Mutating a nanobody against a bacterial glycosyltransferase

The target is a family 2 glycosyltransferase from a Verrucomicrobiota bacterium, possibly just one domain of the protein, and the binder is a nanobody.

Target sequence: MKVSVIIPVRDGARYIVSAIESVLGQTRPPAEVLVIDDGSRDGTKDIVSQLCACGVRLIRQRPAGAAAARNHGVKLARYDLFAFLDADDLWTSTKLEQQYAELRSDAALDMVFGHVRHFVSPDVEPTVRAKLRCPEESISGPHIGTMLIRREAFERVGSFETEWEIGEFLAWYARAQLLGLREKMLPAVLLERRLHTANQGILKRSERSAYVHILKKILDRRREDQLKLTLL

Starting nanobody: QVQLVESGGGLVQPRGSLRLSCAASGFTDGITYISWYRQAPGKEREMVSTIYLKFGVKNYSDSVKGRFTISRDNAKNTVYLHMNSLKPEDTAVYYCNAETKTESPWGQGTQVTVSS

Computed backbone of the complex, before any changes:
Amino acid sequence: MKVSVIIPVRDGARYIVSAIESVLGQTRPPAEVLVIDDGSRDGTKDIVSQLCACGVRLIRQRPAGAAAARNHGVKLARYDLFAFLDADDLWTSTKLEQQYAELRSDAALDMVFGHVRHFVSPDVEPTVRAKLRCPEESISGPHIGTMLIRREAFERVGSFETEWEIGEFLAWYARAQLLGLREKMLPAVLLERRLHTANQGILKRSERSAYVHILKKILDRRREDQLKLTLL
Amino acid sequence: QVQLVESGGGLVQPRGSLRLSCAASGFTDGITYISWYRQAPGKEREMVSTIYLKFGVKNYSDSVKGRFTISRDNAKNTVYLHMNSLKPEDTAVYYCNAETKTESPWGQGTQVTVSS
């Protein structure tokens, strides 16, 4: 089994190299790395092009958002397993090795997750750093950046919905749960999520009210589907 | 103790050249990248060039692209900024910054002055 890694990016020149290096530096490297450039206006294209000699594939698209970029990468992916990494985050060095071992030992397992640890990006200015709330403890909830999934299992769930401004993975994961995908959560930290000024506004403005709104829409849609199939 | 020491600044005429050096020492974590920044009087510090050490990826701001070259000495933790075709607008204090997983220390800076 071989892994295709999909990295959506828009205006990621500051962090994209470190993200790609964390993928290429895995103790069990992927078979391919697809960087889907969602219409970047900064130096992202020029920077990522220097990594094409290392086996990175750069694919450009018209701006359509992260969900669309991930779906585009899935369509172009050649191999048996999918993994996703946001352009501003990092994988821990043994992520793919640990998750591959789980999938190899259990053919009934569809996808594997791990823990997330947050860190404040070292380039954040001290005054801004003091305002960022960085959890010390790792987080064990499912996150797209920790997922390693079989191609056939992903295809059963289907593509990410592009109508969500945020929470597209939450919506996808909820659908996976409804379909009964078999999952495992490893206790190890597999993703280090970068906190920086560019992603701070999403957390401040939308974290609670938008999350509740998205969750309500998902639950309402599911009640309608369940009522059609399982009433009585 | 982690240290970054810049050297090579000075006064130069327009269209002249300088080479800045950044010597890194005391790092116990692997250095991911080394950057040059500059700060002109009354302006914010801005990125000039970055070199990522693992695969040798290099980045340049638009204002220096084609004129400046970043490089490193693999035998030493030393990074160079080769500055050519200097302009009065390049006058600034130049700072070296290194990033590891956990920290992003700065040097004390070296003055570059391009006469007008």

The site spans a helical face, including target V17, E21, L24, D46, I47, Q50 and L51, and a region of loops and strands, including R14, R117, F119, P122, D123 and E192. The nanobody initially meets the helices with CDR2 and framework K65, and the other region with CDR3. Numbering runs sequentially along each chain, without an antibody scheme.

All structures and binding outcomes here are computational estimates, and none has been measured. Each round places mutations in the incumbent, the best nanobody so far, and compares the variant with it.

Round 1 introduces E99F and K101R in CDR3, and the pair is predicted to be tolerated, with no clear change. F99 lies against target P122 and D123, removing the glutamate's unfavorable approach to D123 but also its salt bridge to target R194. R101 keeps the lysine's bridge to target E192. Gains and losses may cancel, and the starting design stays.

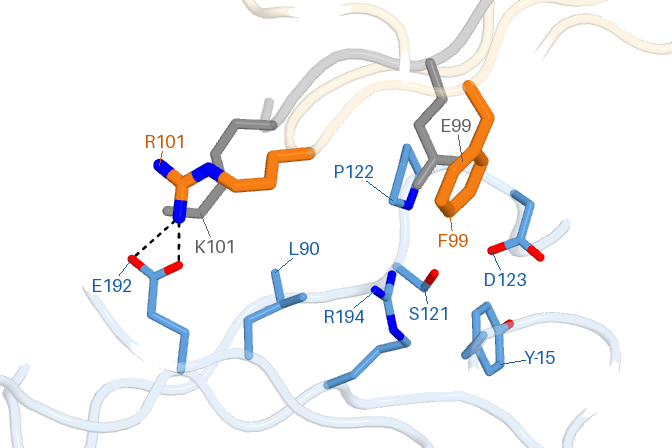
E99F and K101R near target P122, D123, E192 and R194, with old side chains gray, new ones orange and target residues blue. Dashes in these pictures mark polar contacts in a single prediction; some don't hold up in repeat predictions, and the text doesn't count them.

Round 2 combines Y52A and F55I in CDR2 with T100I in CDR3, a set predicted to be damaging. Y52 rests on target V17, which alanine hardly reaches. I55 retains target E21 and L51 but loses the phenylalanine's contacts with L24 and C54, while position 100 only grazes target P122 either way. Thinner coverage of the helices is a plausible cause.

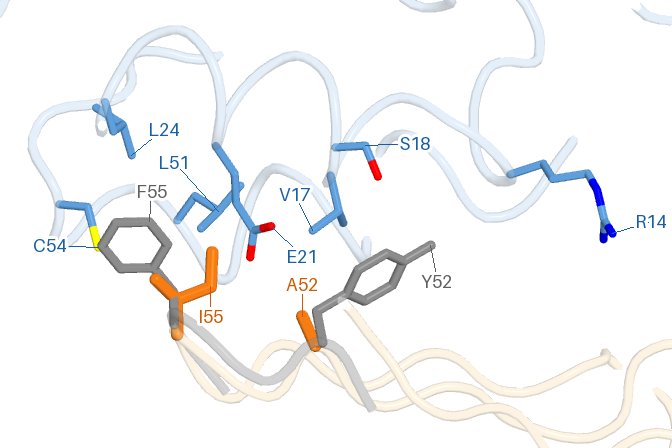
F55I and Y52A beside target V17, E21, L24, L51 and C54.

In round 3, K58N and N59W in CDR2, together with E103F in CDR3, are predicted to be severely damaging. Before mutation, the K58 backbone hydrogen-bonds to target Q50, N59 sits against target I47, and E103 is peripheral. The variant has no reliable placement on the target. Tryptophan may be too bulky at 59, but that is conjecture.

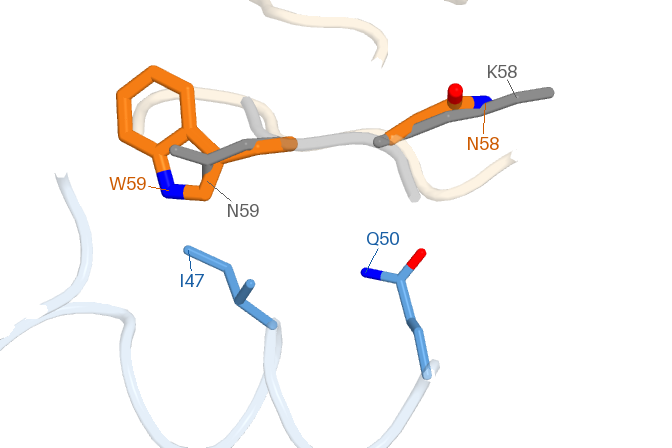
N59W and K58N near target I47 and Q50, with the variant overlaid on the earlier design's pose.

Round 4 brings Y52L, F55L and S104N, and heavy damage is predicted. Both aromatic rings that CDR2 lays on the helices are replaced, as is the CDR3 serine touching target P122. The model no longer settles on a convincing complex, so the loss cannot be assigned to any one position.

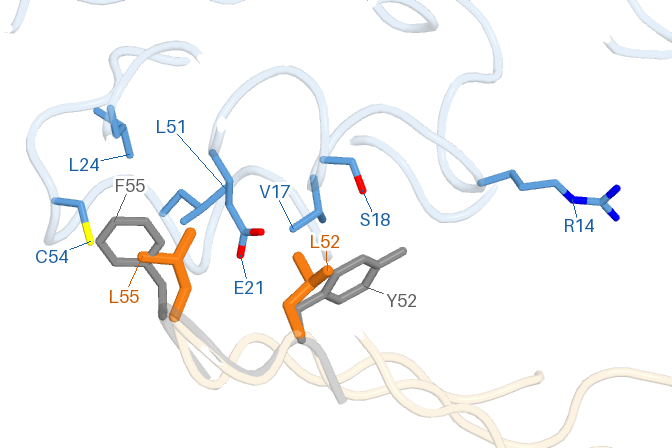
F55L and Y52L near target V17, E21, L24 and L51, with the variant overlaid on the earlier design's pose.

For round 5 the mutations are K58T and S104K, which are predicted to be advantageous. T58 preserves the backbone hydrogen bond to target Q50. K104 extends beyond target P122 to D123, where a positive side chain plausibly suits the acidic surface, although nanobody E99 loses its bridge to target R194. Both mutations enter the incumbent, their separate contributions unknown.

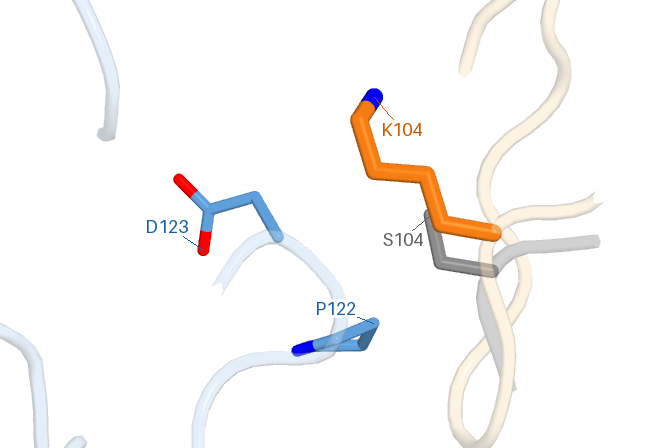
S104K beside target P122 and D123.

Round 6 pairs E99R with K101R, and the result is predicted to be strongly damaging. In the incumbent, E99 touches target P122 near D123, and K101 now only brushes P122. The variant yields no dependable binding geometry. With K104 already present, R99 and R101 may crowd too much positive charge into CDR3.

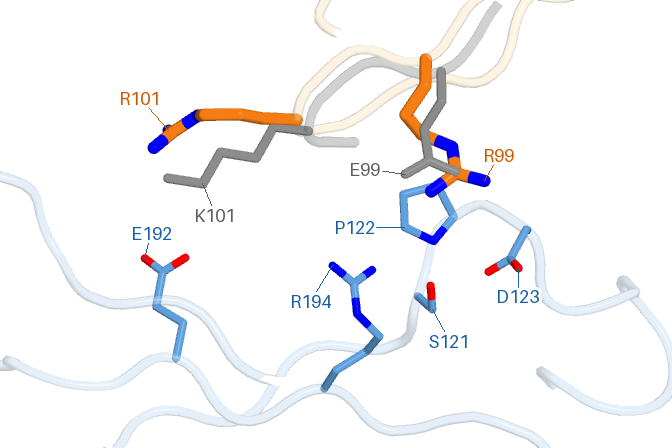
E99R and K101R near target P122, D123, E192 and R194.

The round 7 pair, Y33D in CDR1 and K101R, is predicted to be advantageous. Position 33 has no lasting target contact with either residue. R101 forms a salt bridge with target E192, which the incumbent's lysine does not. Arginine's reach and broad charged tip offer a likely explanation, though an indirect effect of D33 is possible. Both are carried forward.

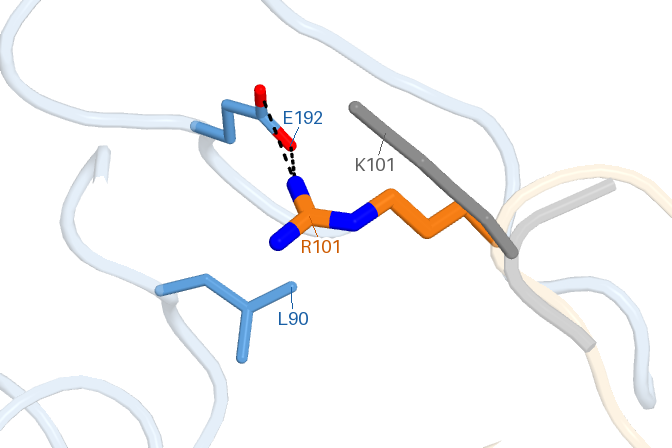
K101R with target L90 and E192.

Round 8 makes V57A and T58P in CDR2, with a severely damaging predicted effect. V57 nestles among target V17, Q50 and L51, and the T58 backbone bonds to Q50. No credible complex emerges for the variant. Alanine offers less nonpolar surface, and proline constrains the backbone and lacks an amide hydrogen, so either could undo this patch.

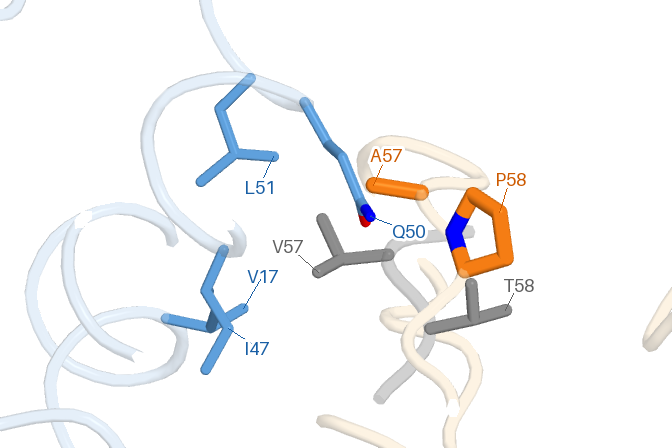
V57A and T58P beside target V17, I47, Q50 and L51.

In round 9, G30S and E99M are predicted to be tolerated, performing about as well as the incumbent. CDR1 position 30 makes no consistent contact before or after. E99, which in this incumbent again bridges to target R194, gives way to a methionine lying against target P122 and D123. As in round 1, that bridge appears replaceable. Neither mutation is kept.

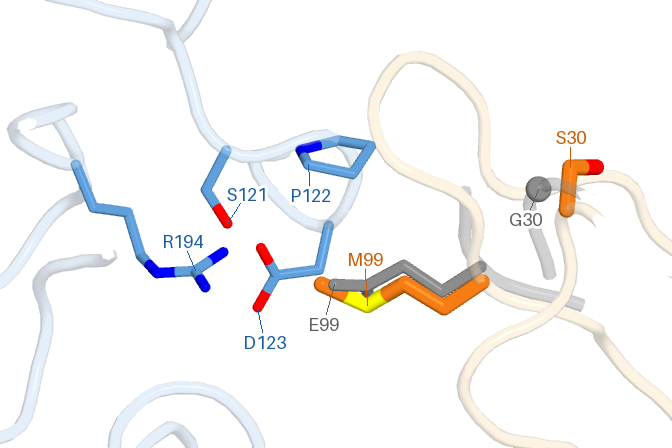
E99M and G30S, with target P122, D123 and R194.

Round 10 tests Y52F with K104V, a combination predicted to be damaging. F52 still rests on target V17 without the tyrosine's hydroxyl. V104 keeps target P122 but loses the lysine's contact with D123. That is the more visible change, though the missing hydroxyl could also matter.

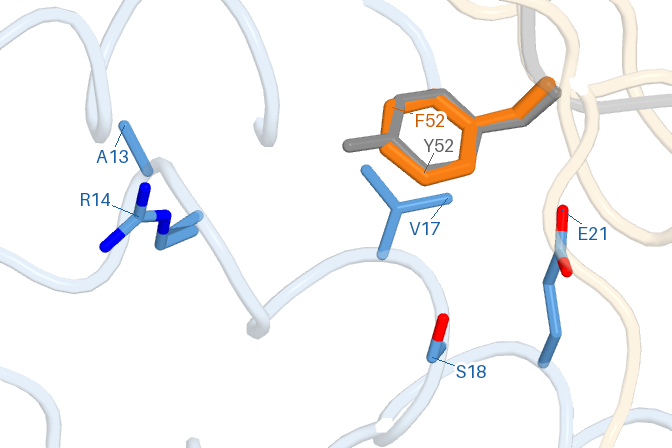
Y52F near target R14, V17 and E21.

Y52E and T102D follow in round 11 and are predicted to be highly damaging. The ring on target V17 becomes a carboxylate, as does a CDR3 threonine that only skims target P122. The variant cannot be placed with confidence. Glutamate is presumably a poor partner for nonpolar V17, particularly with the target's acidic E21 nearby.

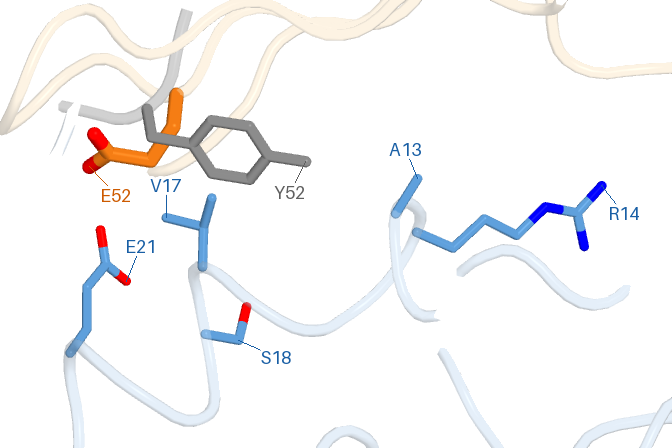
Y52E near target V17, S18 and E21.

Round 12 applies T58V, R101E and K104R, and the prediction is again one of severe damage. V58 maintains the backbone bond to target Q50, and R104 maintains the contacts with target P122 and D123. E101, however, loses the bridge to target E192 and finds no stable partner. This charge reversal is the leading suspect, though it is not tested alone.

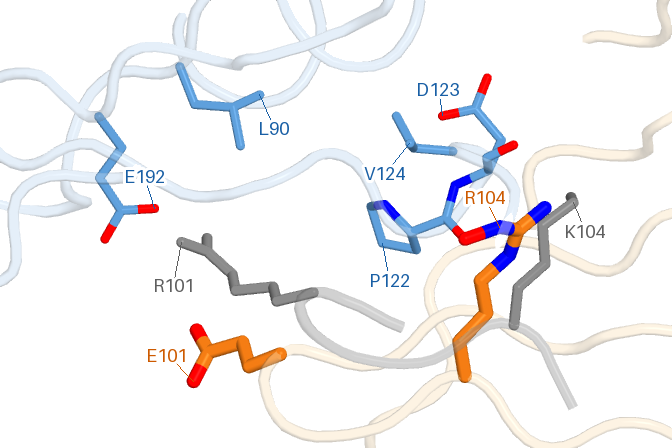
K104R and R101E near target P122, D123 and E192.

In round 13, D29F and K104S are predicted to be damaging. CDR1 position 29 has no persistent contact in either form. The restored serine touches target P122 but not D123, and nanobody E99 again sits close to the like charge of D123. Together with round 10, this suggests that contact between position 104 and D123 is useful.

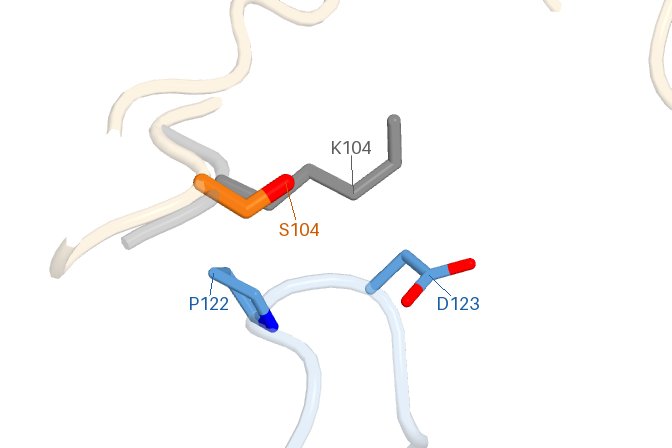
K104S beside target P122 and D123.

Round 14 joins Y52W with F55L, and this is predicted to be advantageous. The larger indole of W52 keeps target V17 and also reaches I47. L55 holds target E21 and L51 while giving up L24 and C54. Since round 4 also includes F55L, alongside a leucine at 52, a smaller residue at 55 may be affordable when 52 covers more surface. Both mutations join the incumbent.

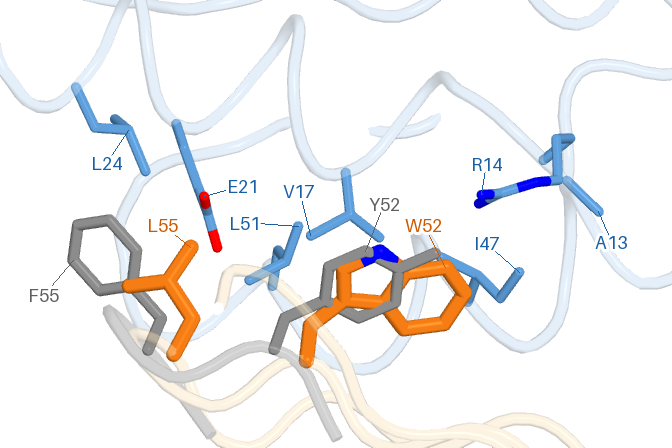
Y52W and F55L against target V17, E21, L24, I47 and L51.

Round 15 combines T32S with E99R and is predicted to be damaging. CDR1 position 32 has no regular target contact. Where E99 touches target P122, R99 hydrogen-bonds to the target R14 backbone and forms a salt bridge with D123. Nanobody K104 also bridges to D123, while nanobody K54 and R101 gain contact with target E21 and F119, respectively. These added contacts do not explain the loss, though R99 and K104 might compete for one carboxylate.

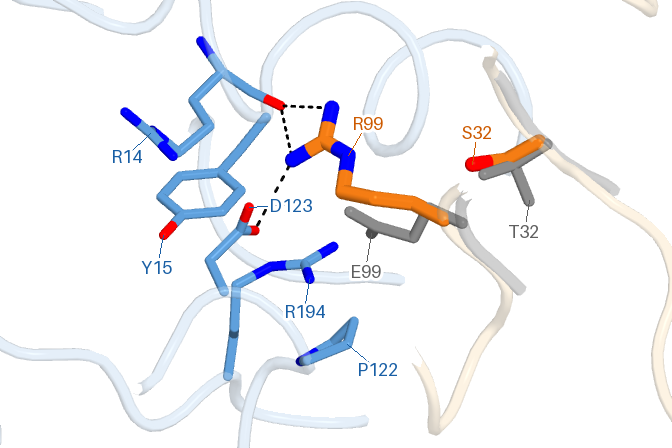
E99R and T32S, with target R14, P122 and D123.

In round 16, T28I, E99R and K104A are predicted to be advantageous. CDR1 position 28 makes no sustained contact before or after. R99 again bonds to the target R14 backbone and bridges to D123, despite the nearby positive charge of R14. A104 keeps contact with target P122 and D123 while carrying no charge. Arginine at 99 loses in both rounds that retain K104, so removing the lysine may be what lets it help, although T28I could contribute. All three mutations are adopted.

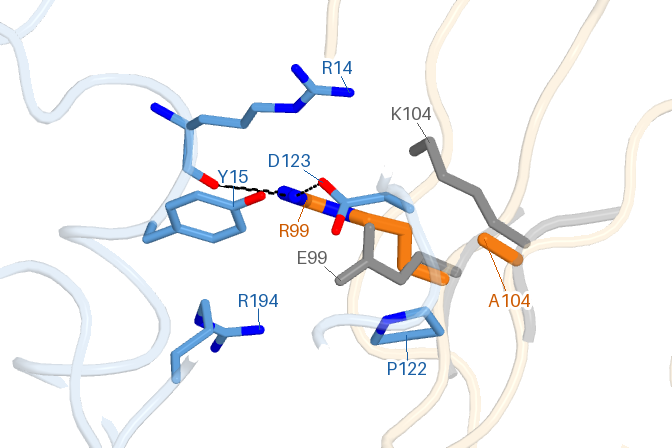
E99R and K104A near target R14, P122 and D123.

Round 17 makes L55A and V57Y in CDR2, which are predicted to be very damaging. A55 loses the leucine's hold on target E21 and L51. Y57 still meets target V17, Q50 and L51 but loses I47, which the incumbent's valine touches. Alanine is probably too short at 55, and tyrosine may fit poorly at 57.

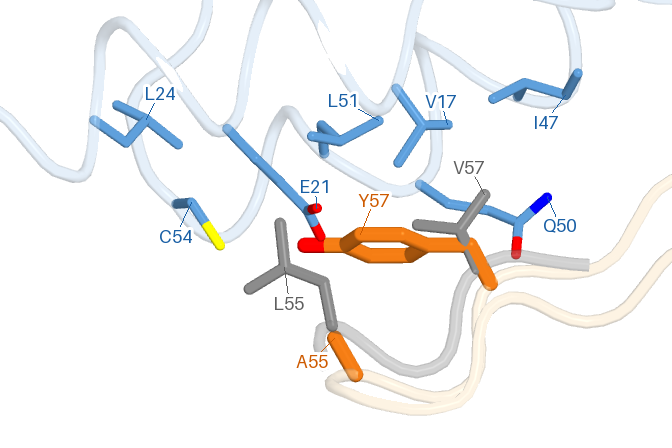
V57Y and L55A beside target V17, E21, I47, Q50 and L51.

The best design overall is the round 16 incumbent, carrying T28I, Y33D, Y52W, F55L, K58T, E99R, K101R and S104A relative to the start. It is predicted to bind far better than the starting nanobody, and its interface is modelled with confidence.

Final nanobody: QVQLVESGGGLVQPRGSLRLSCAASGFIDGITDISWYRQAPGKEREMVSTIWLKLGVTNYSDSVKGRFTISRDNAKNTVYLHMNSLKPEDTAVYYCNARTRTEAPWGQGTQVTVSS

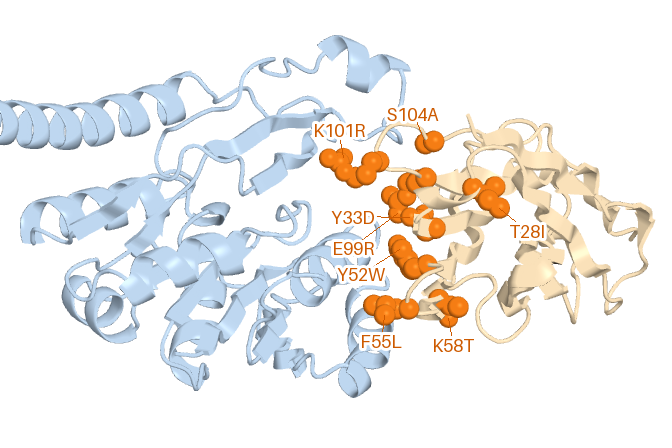
The final complex, with the target pale blue, the nanobody pale orange and side chains that differ from the start as orange spheres.

On the target's helices, the predictions favor close nonpolar packing from CDR2: a large aromatic at 52, with tryptophan spanning target V17 and I47; leucine or phenylalanine at 55 against E21 and L51; and a compact valine at 57 among V17, I47, Q50 and L51. The backbone at nanobody position 58 bonds to target Q50, while nanobody N59 rests on I47 and framework K65 pairs with D46. Variants with small or acidic residues at 52, alanine at 55, alanine or tyrosine at 57, proline at 58 or tryptophan at 59 all fare poorly, though each has accompanying mutations.

On the loops and strands, the predictions favor carefully placed positive charge from CDR3. Arginine at 101 pairs with target E192 and lies on F119, and an acid there is best avoided. Target D123 appears to prefer a single positive partner: either lysine at 104, or arginine at 99 with alanine at 104, the arrangement in the best design. What the predictions discourage is combining that arginine and lysine, even when doing so adds contacts.